# Nanobody design against a Hymenobacter terrenus winged helix-turn-helix regulator

The starting design is a 121-residue nanobody (VHH) that lays its CDR3 loop across the helices and strands of a winged helix-turn-helix transcriptional regulator from Hymenobacter terrenus. All structures and binding effects described here are predicted by computation, not measured in a laboratory.

Target sequence: MQNNCPGITATLDLIKGKWKPLLMFYLSSGSRRFGELHRLLPNATQHMVATQLRELEHDGLVERRVYAEVPPRVEYSLTPRGESVRGLLEHIYHWSEQQNLPA

Starting binder: QVQLQESGGGLVQPGGSLRLSCAASGRTDGYDAYSWFRQAPGKEREFVATAAWSDGRTFYADSVQGRFTVSRDNAKNTVYLQMNSLKPEDTAVYYCAIAPEPDWDSEAAYWGQGTQVTVSS

The predicted pose of the binder on its target:
């Protein structure tokens, strides 16, 4: 028998990750190529950015599109669920600024 | 860390074939694209071919389409470039590279040292 709030726990798990909030923020303006997202996060390794984007894709928050040009182009964009979670993150971001929490 | 080691280059006559190998060692999880690039003397490095591990798709530059085939051996963590119907303009140093995505806009995470292919009679 579970004595927890699985919906709340699952929701928090969607946004766990050092770079996920920033990735979703940068995707709010539209689709972006992987290289562009990495350049926006210069303190993150390519491996970490790719890993967290794939986690966001697996969780249904971003869509990954591979365009079959040569060489191929890979773009990420927010899904409708991703947009709603991004809105939640904006509230968390605002609250955290008022608390001056360490990163 | 990943180290890439190319092999299989050499001298071949026009119309001949070579197979290049790129053996990867180290932690390669999270790197979906194994790519081949080449650089001829006095020219910029150019894309040749890529294989995406996650979905098995392959992509080729127009200049090599139909002549070159990229493949992989998961057990050996090795990618191959089969080069058929070689032409003098294929002469170059061939580099293996890996990246998280099969997208040319990002810089490759790791590069090999290169292997020379010379097509001459």
């Amino acid at each position: 028998m579970q004595n927890n709030c699985p919906g709340i726990t699952a929701t928090l798990d969607l946004i766990k990750g050092k770079w996920k909030p920033l990735l979703m923020f940068y995707l709010s303006s539209g689709s972006r190529r992987f290289g562009e997202l990495h350049r926006l996060l210069p303190n993150a390794t390519q491996h970490m950015v790719a890993t967290q984007l794939r986690e966001l894709e697996h969780d249904g928050l971003v869509e990954r599109r591979v365009y079959a040009e040569v060489p191929p182009r890979v773009e990420y964009s927010l899904t409708p669920r991703g947009e709603s979670v991004r809105g939640l993150l904006e509230h968390i971001y605002h609250w955290s600024e008022q608390q001056n929490l360490p990163a | 860390q990943v180290q890439l080691q190319e092999s299989g280059g050499g001298l071949v006559q026009p119309g001949g074939s070579l197979r290049l190998s790129c053996a990867a060692s180290g932690r390669t999880d999270g790197y979906d694209a194994y790519s081949w690039f080449r650089q001829a003397p006095g020219k910029e490095r150019e894309f040749v071919a890529t294989a995406a591990w996650s979905d098995g798709r392959t992509f080729y530059a127009d200049s090599v389409q139909g002549r070159f085939t990229v493949s992989r051996d998961n057990a050996k963590n090795t990618v191959y470039l089969q080069m058929n119907s070689l032409k003098p303009e294929d002469t170059a140093v061939y580099y293996c590279a890996i990246a998280p995505e099969p997208d040319w806009d990002s810089e490759a995470a790791y590069w090999g040292q290169g292997t020379q292919v010379t097509v001459s009679s």

Numbering runs sequentially along each chain, with no antibody scheme. In CDR3, Glu101 forms salt bridges with target Arg54 and Arg64, Asp103 with target Arg33, and Asp105 with target Arg39. CDR1 meets target His47, Arg54 and Arg64, while binder Phe47, Thr50 and Phe59 rest against the target loop spanning Ala68 to Pro72.

Each candidate is built from and compared with the incumbent, the best design so far. All substitutions are in the binder.

1. The predicted effect of p.Asp105Gly in CDR3 is negative. Aspartate lies against target Arg33 and pairs with target Arg39, whereas glycine only grazes Arg33. Losing that charge pair is the likely cost, and the starting design remains the incumbent.

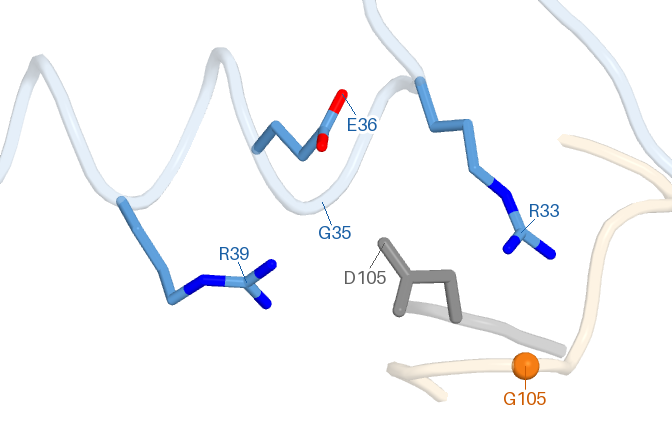
The p.Asp105Gly site near target Arg33 and Arg39, with the old side chain gray, the new one orange and target residues blue. Only one of the repeated predictions is pictured each time, with dashes for its possible hydrogen bonds; the text goes by what most predictions agree on, which may be fewer bonds.

2. Combining p.Asp32Pro in CDR1 with p.Asp103Tyr in CDR3 has a strongly negative predicted effect. The original aspartates form salt bridges, Asp32 with target Arg54 and Arg64 and Asp103 with target Arg33. Neither replacement is charged, and proline also restricts the backbone. The candidate cannot be placed reliably on the target, so its contacts are unknown.

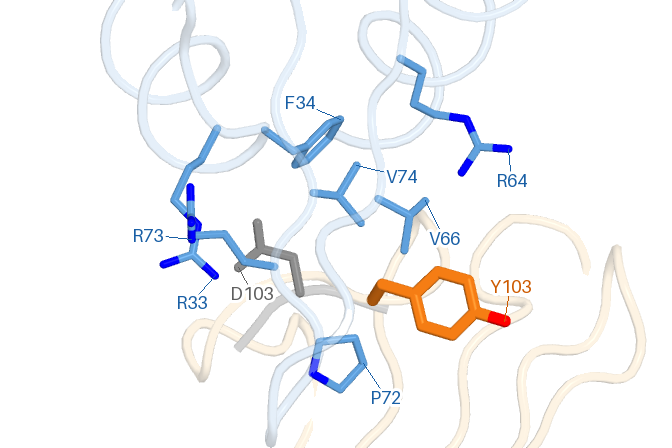
Substitution p.Asp103Tyr with target Arg33, Phe34, Arg73 and Val74.

3. For p.Tyr31Phe in CDR1 with p.Pro102Gly in CDR3, the predicted effect is negative. The ring at 31 moves from target His47 to Ala50 and Arg54, and binder Asp32 loses its salt bridges. Gly102 gives up proline's contact with target Val74 and may loosen the loop. Either substitution could be responsible.

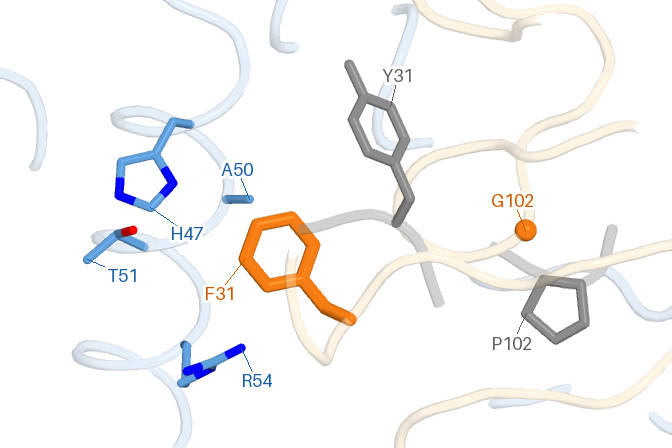
Substitutions p.Tyr31Phe and p.Pro102Gly, with the old binder overlaid on the new pose and target His47, Ala50 and Arg54 drawn.

4. In CDR3, p.Pro100Met is predicted to be neutral. Methionine keeps proline's contacts with target Phe34, Gln46 and Ala50, reaches His47, and hydrogen-bonds to Arg54 through its backbone. Losses elsewhere, including the salt bridge from binder Asp32 to target Arg54, may offset these gains. The incumbent stands.

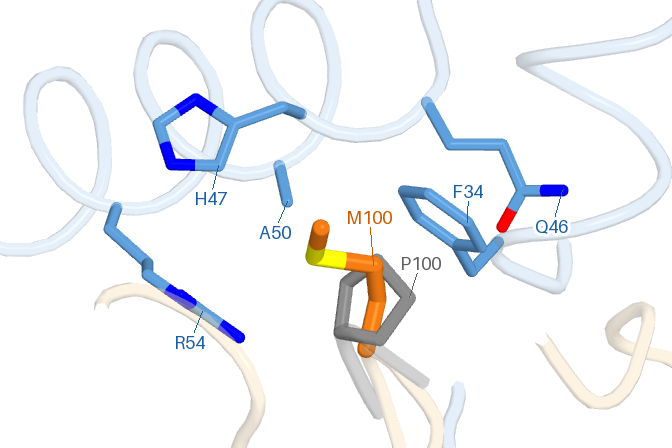
Substitution p.Pro100Met among target Phe34, Gln46, His47, Ala50 and Arg54.

5. With p.Asp32Glu, the predicted effect is again neutral. The longer acid keeps the salt bridge to target Arg54 but drops the one to Arg64. This position appears to tolerate a change of reach, though nothing is carried forward.

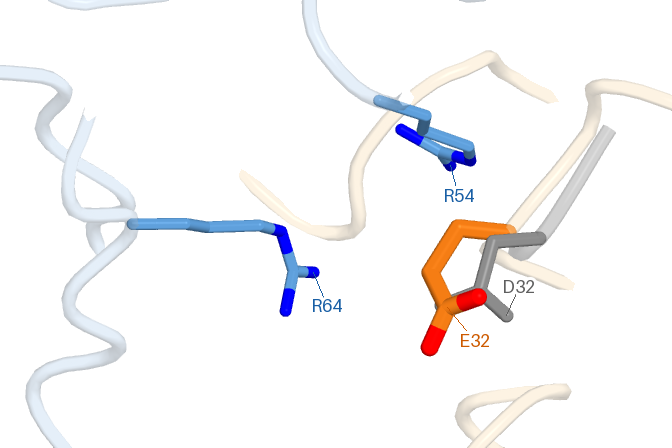
Substitution p.Asp32Glu beside target Arg54 and Arg64.

6. Together, p.Asp29Glu in CDR1 and p.Asp105Gln have a negative predicted effect. Residue 29 keeps its backbone hydrogen bond to target His47. Gln105 touches and hydrogen-bonds to target Arg33, but being uncharged it cannot keep the salt bridge to Arg39. This fits candidate 1, although a contribution from Glu29 cannot be excluded.

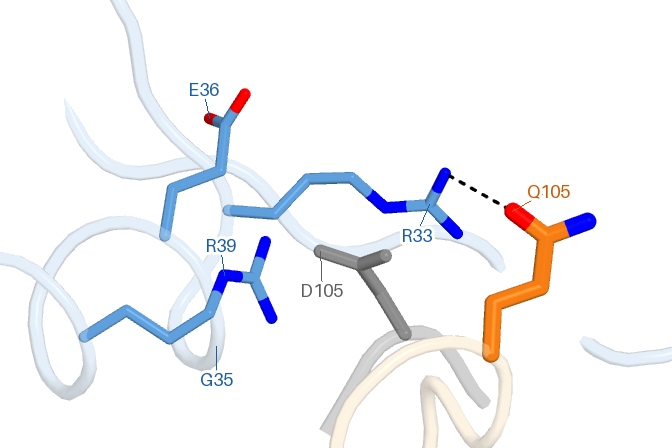
Substitution p.Asp105Gln near target Arg33 and Arg39.

7. The pair p.Tyr31Trp and p.Pro102Val has a negligible predicted effect. Tryptophan stays against target His47 and extends to Gln46, while valine contacts target Pro72 instead of Val74. Binder Asp32 and Glu101 lose their salt bridges to target Arg54. An aromatic at 31 with a compact nonpolar residue at 102 seems tolerable, but the pair is not retained.

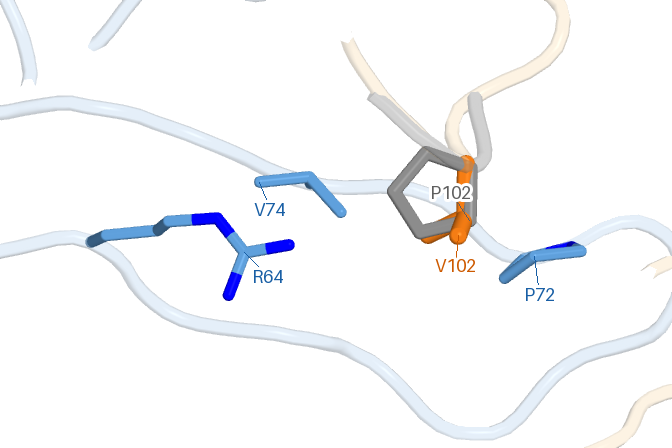
Substitution p.Pro102Val with target Arg64, Pro72 and Val74.

8. The predicted effect of p.Ala52Val in CDR2 with p.Trp104Gly in CDR3 is positive. Residue 52 has no consistent target contact in either form. Tryptophan only skims target Pro71 and Pro72, whereas Gly104 makes a main-chain hydrogen bond with Pro72. Removing the bulky ring plausibly lets the backbones meet, though Val52 could help indirectly. Binder Glu101 also gains contact with target Ala50, and Pro100 replaces Asp32 as a partner of target Arg54, using its backbone. Both substitutions enter the new incumbent.

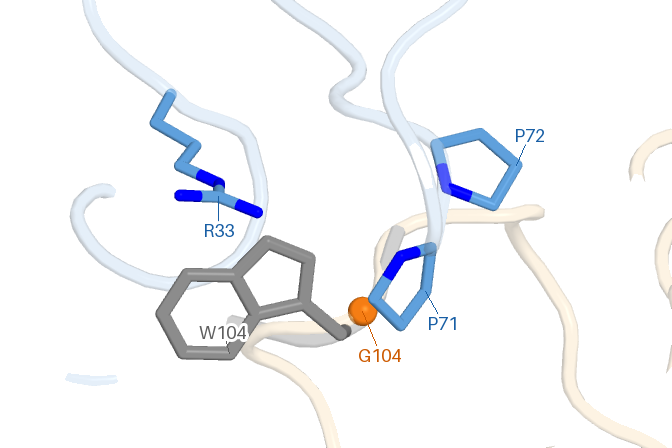
Substitution p.Trp104Gly beside target Arg33, Pro71 and Pro72.

9. Introducing p.Phe59Tyr in CDR2 with p.Pro102Trp gives a strongly negative predicted effect. Tyrosine keeps target Ala68 and Pro72 but loses Val66, and residue 102 shifts from target Val74 to Pro72. Neighboring binder Asp103 also loses its packing against target Val74. Tryptophan may be too large here, but its role cannot be separated from tyrosine's.

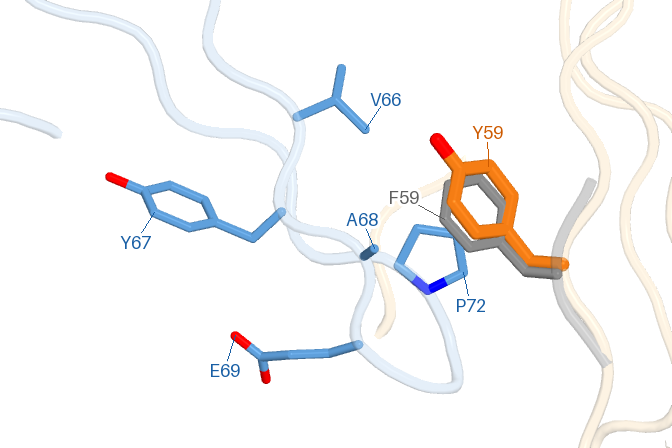
Substitution p.Phe59Tyr with target Val66, Ala68 and Pro72.

10. For p.Phe59His with p.Pro100Gln, the predicted effect is also strongly negative. Histidine retains only Pro72 from the nonpolar target patch of Val66, Ala68 and Pro72. Gln100 touches target Phe34, giving up proline's contacts with Gln46, His47 and Arg54, and CDR1 loses contacts with target His47. Both replacements are more polar, which may suit these packing sites poorly.

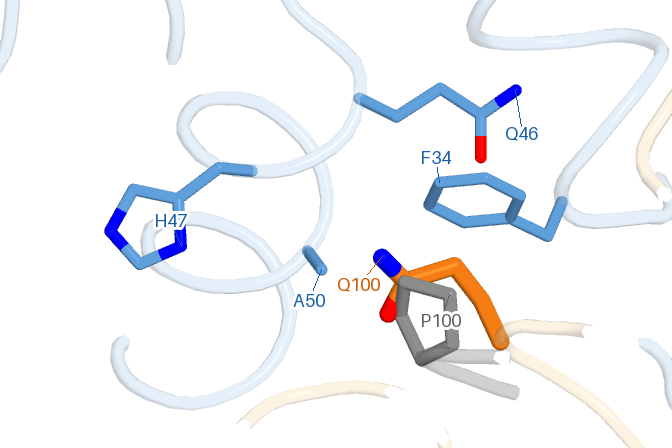
Substitution p.Pro100Gln near target Phe34, Gln46, His47 and Ala50.

11. Substitutions p.Asp32Gln and p.Asp103Glu are predicted to be neutral together. Gln32 exchanges a salt bridge to target Arg64 for packing against Arg54 and Arg64. Glu103 merely brushes target Arg33, losing aspartate's salt bridge there and its contacts with Phe34 and Val74. New contacts, including a hydrogen bond from binder Ser54 to target Arg64, may compensate, but they do not clearly explain why so much can be lost. The incumbent is unchanged.

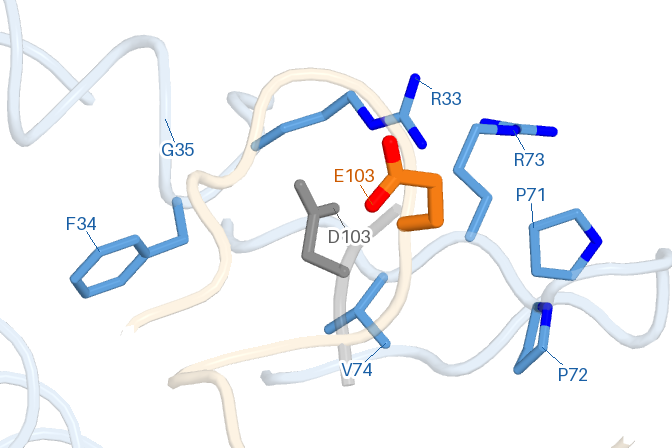
Substitution p.Asp103Glu with target Arg33, Phe34 and Val74.

12. On its own, p.Gly104Arg has a negative predicted effect. Arginine leans on target Pro71, but the main-chain hydrogen bond with Pro72 disappears. It also brings positive charge to an arginine-rich surface. Together with candidate 8, this suggests that backbone access is worth more here than a large side chain.

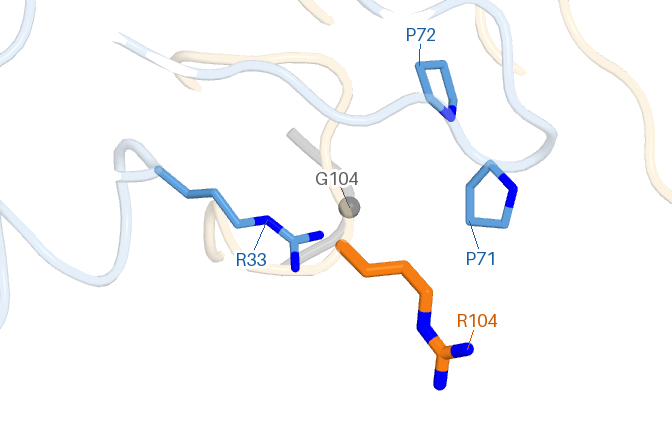
Substitution p.Gly104Arg beside target Arg33, Pro71 and Pro72.

13. A strongly negative effect is predicted for p.Gly30Ala in CDR1 with p.Asp105Gly. Alanine presses on target His47, which glycine only skims, while binder Asp29 and Pro100 lose their contacts with that histidine. Gly105 loses both target Arg33 and Arg39. The drop exceeds that of candidate 1, so Ala30 may add to it, although the incumbent also differs.

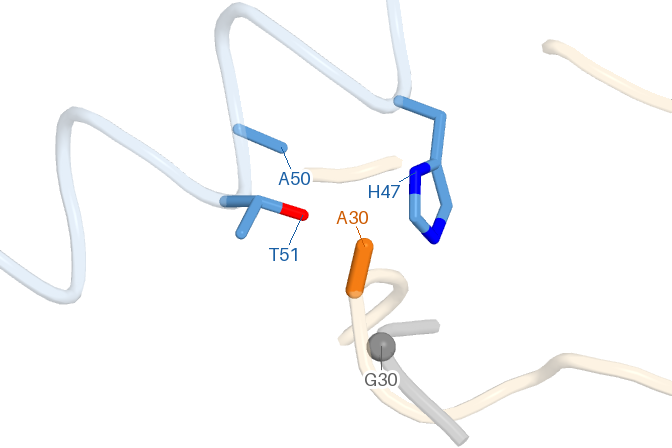
Substitution p.Gly30Ala near target His47, Ala50 and Thr51.

14. With p.Tyr31Leu and p.Pro102Trp, the predicted effect is strongly negative. The substitutions remove the aromatic ring against target His47 and the compact proline against target Val74. No dependable binding arrangement emerges, so new contacts cannot be described. Trp102 is shared with candidate 9, which casts suspicion on its bulk without isolating it.

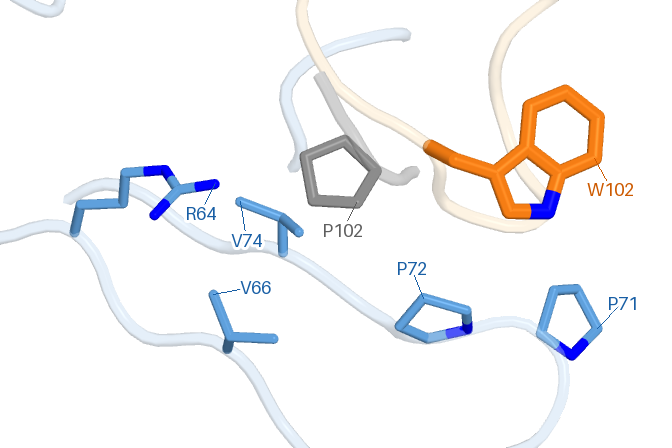
Substitution p.Pro102Trp with target Val66, Pro72 and Val74.

15. The combination of p.Tyr31His and p.Phe59Leu has a negative predicted effect. His31 fails to keep tyrosine's contact with target His47, and binder Asp29 loses its backbone bond to the same residue. Leu59 covers target Ala68 and Pro72 but misses Val66. Both side chains are smaller than before, and reduced coverage may explain the result.

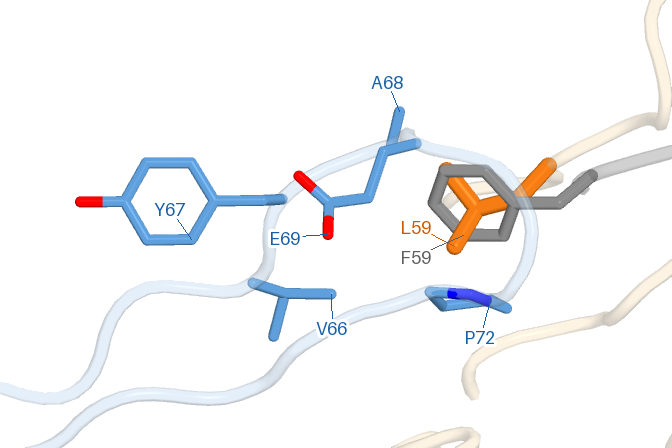
Substitution p.Phe59Leu with target Val66, Ala68 and Pro72.

16. Replacing both prolines, through p.Pro100Asn and p.Pro102Met, has a strongly negative predicted effect. In the incumbent, Pro100 meets target Gln46, His47 and Arg54, and Pro102 meets target Val74. The candidate's position on the target is too uncertain to read contacts from. The prolines flank binder Glu101, so losing both may leave that stretch too flexible.

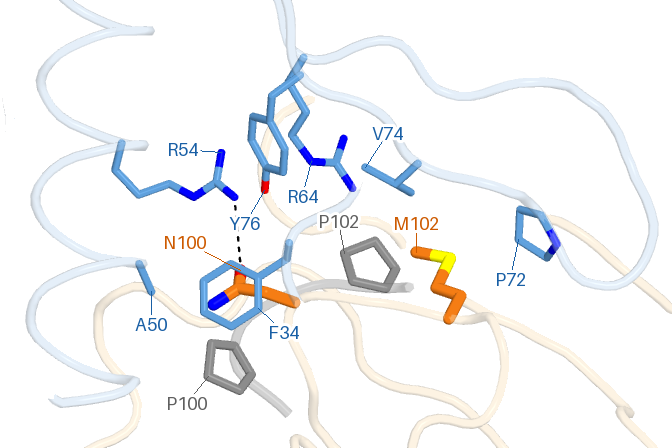
Substitutions p.Pro100Asn and p.Pro102Met with target Phe34, Ala50, Arg54 and Val74.

17. The predicted effect of p.Ala109Asp in CDR3 is positive. Alanine makes no lasting target contact, whereas aspartate accepts a hydrogen bond from target Gln46. Binder Ser106 now bonds to Gln46 too, and Asp103 gains a bond to the backbone of target Gly35. The added acid appears to strengthen a polar network, and this candidate becomes the incumbent.

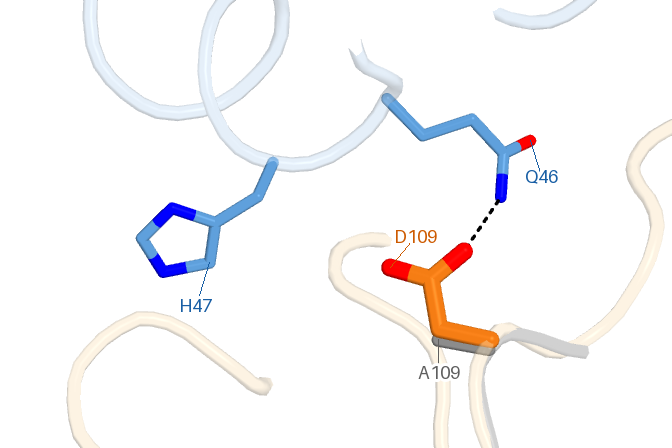
Substitution p.Ala109Asp beside target Gln46 and His47.

The best design overall is candidate 17, carrying p.Ala52Val, p.Trp104Gly and p.Ala109Asp. Its predicted binding is much better than that of the starting design, and confidence in the modelled interface is moderate.

Final binder: QVQLQESGGGLVQPGGSLRLSCAASGRTDGYDAYSWFRQAPGKEREFVATAVWSDGRTFYADSVQGRFTVSRDNAKNTVYLQMNSLKPEDTAVYYCAIAPEPDGDSEADYWGQGTQVTVSS

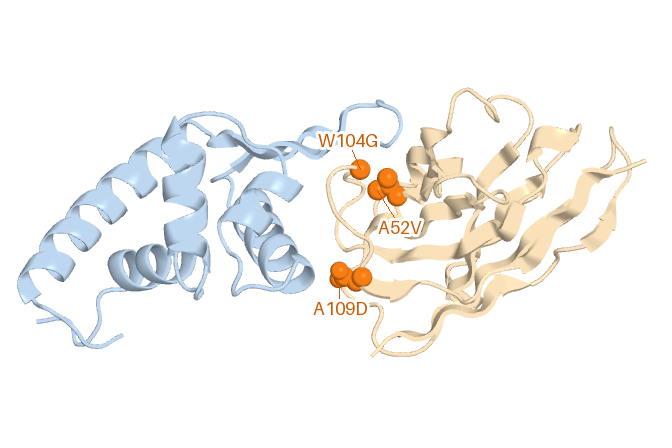
The whole final complex, with the target pale blue, the binder pale orange and side chains that differ from the start as orange spheres.

The predictions favor an acidic CDR3 that can bring its backbone close to this target. Binder Glu101 pairs with target Arg64 and sits among Phe34, Ala50, Val74 and Tyr76, although it is never varied. Binder Asp105 supplies the charge for target Arg39, and every candidate that removes it fares worse. Binder Asp109 adds a hydrogen bond to target Gln46, and Gly104 leaves room for a main-chain bond with target Pro72. Binder Asp32 and Asp103 also form salt bridges, but tolerate a joint change to glutamine and glutamate.

For packing, the predictions favor binder Phe59 over target Val66, Ala68 and Pro72, tyrosine or tryptophan at binder 31 against target His47, proline or methionine at binder 100, and a compact nonpolar residue at binder 102. They argue against arginine at 104 and uncharged residues at 105. More tentatively, since the evidence comes from paired substitutions, they disfavor alanine at 30, polar amides at 100, glycine or large side chains at 102, and replacing Phe59.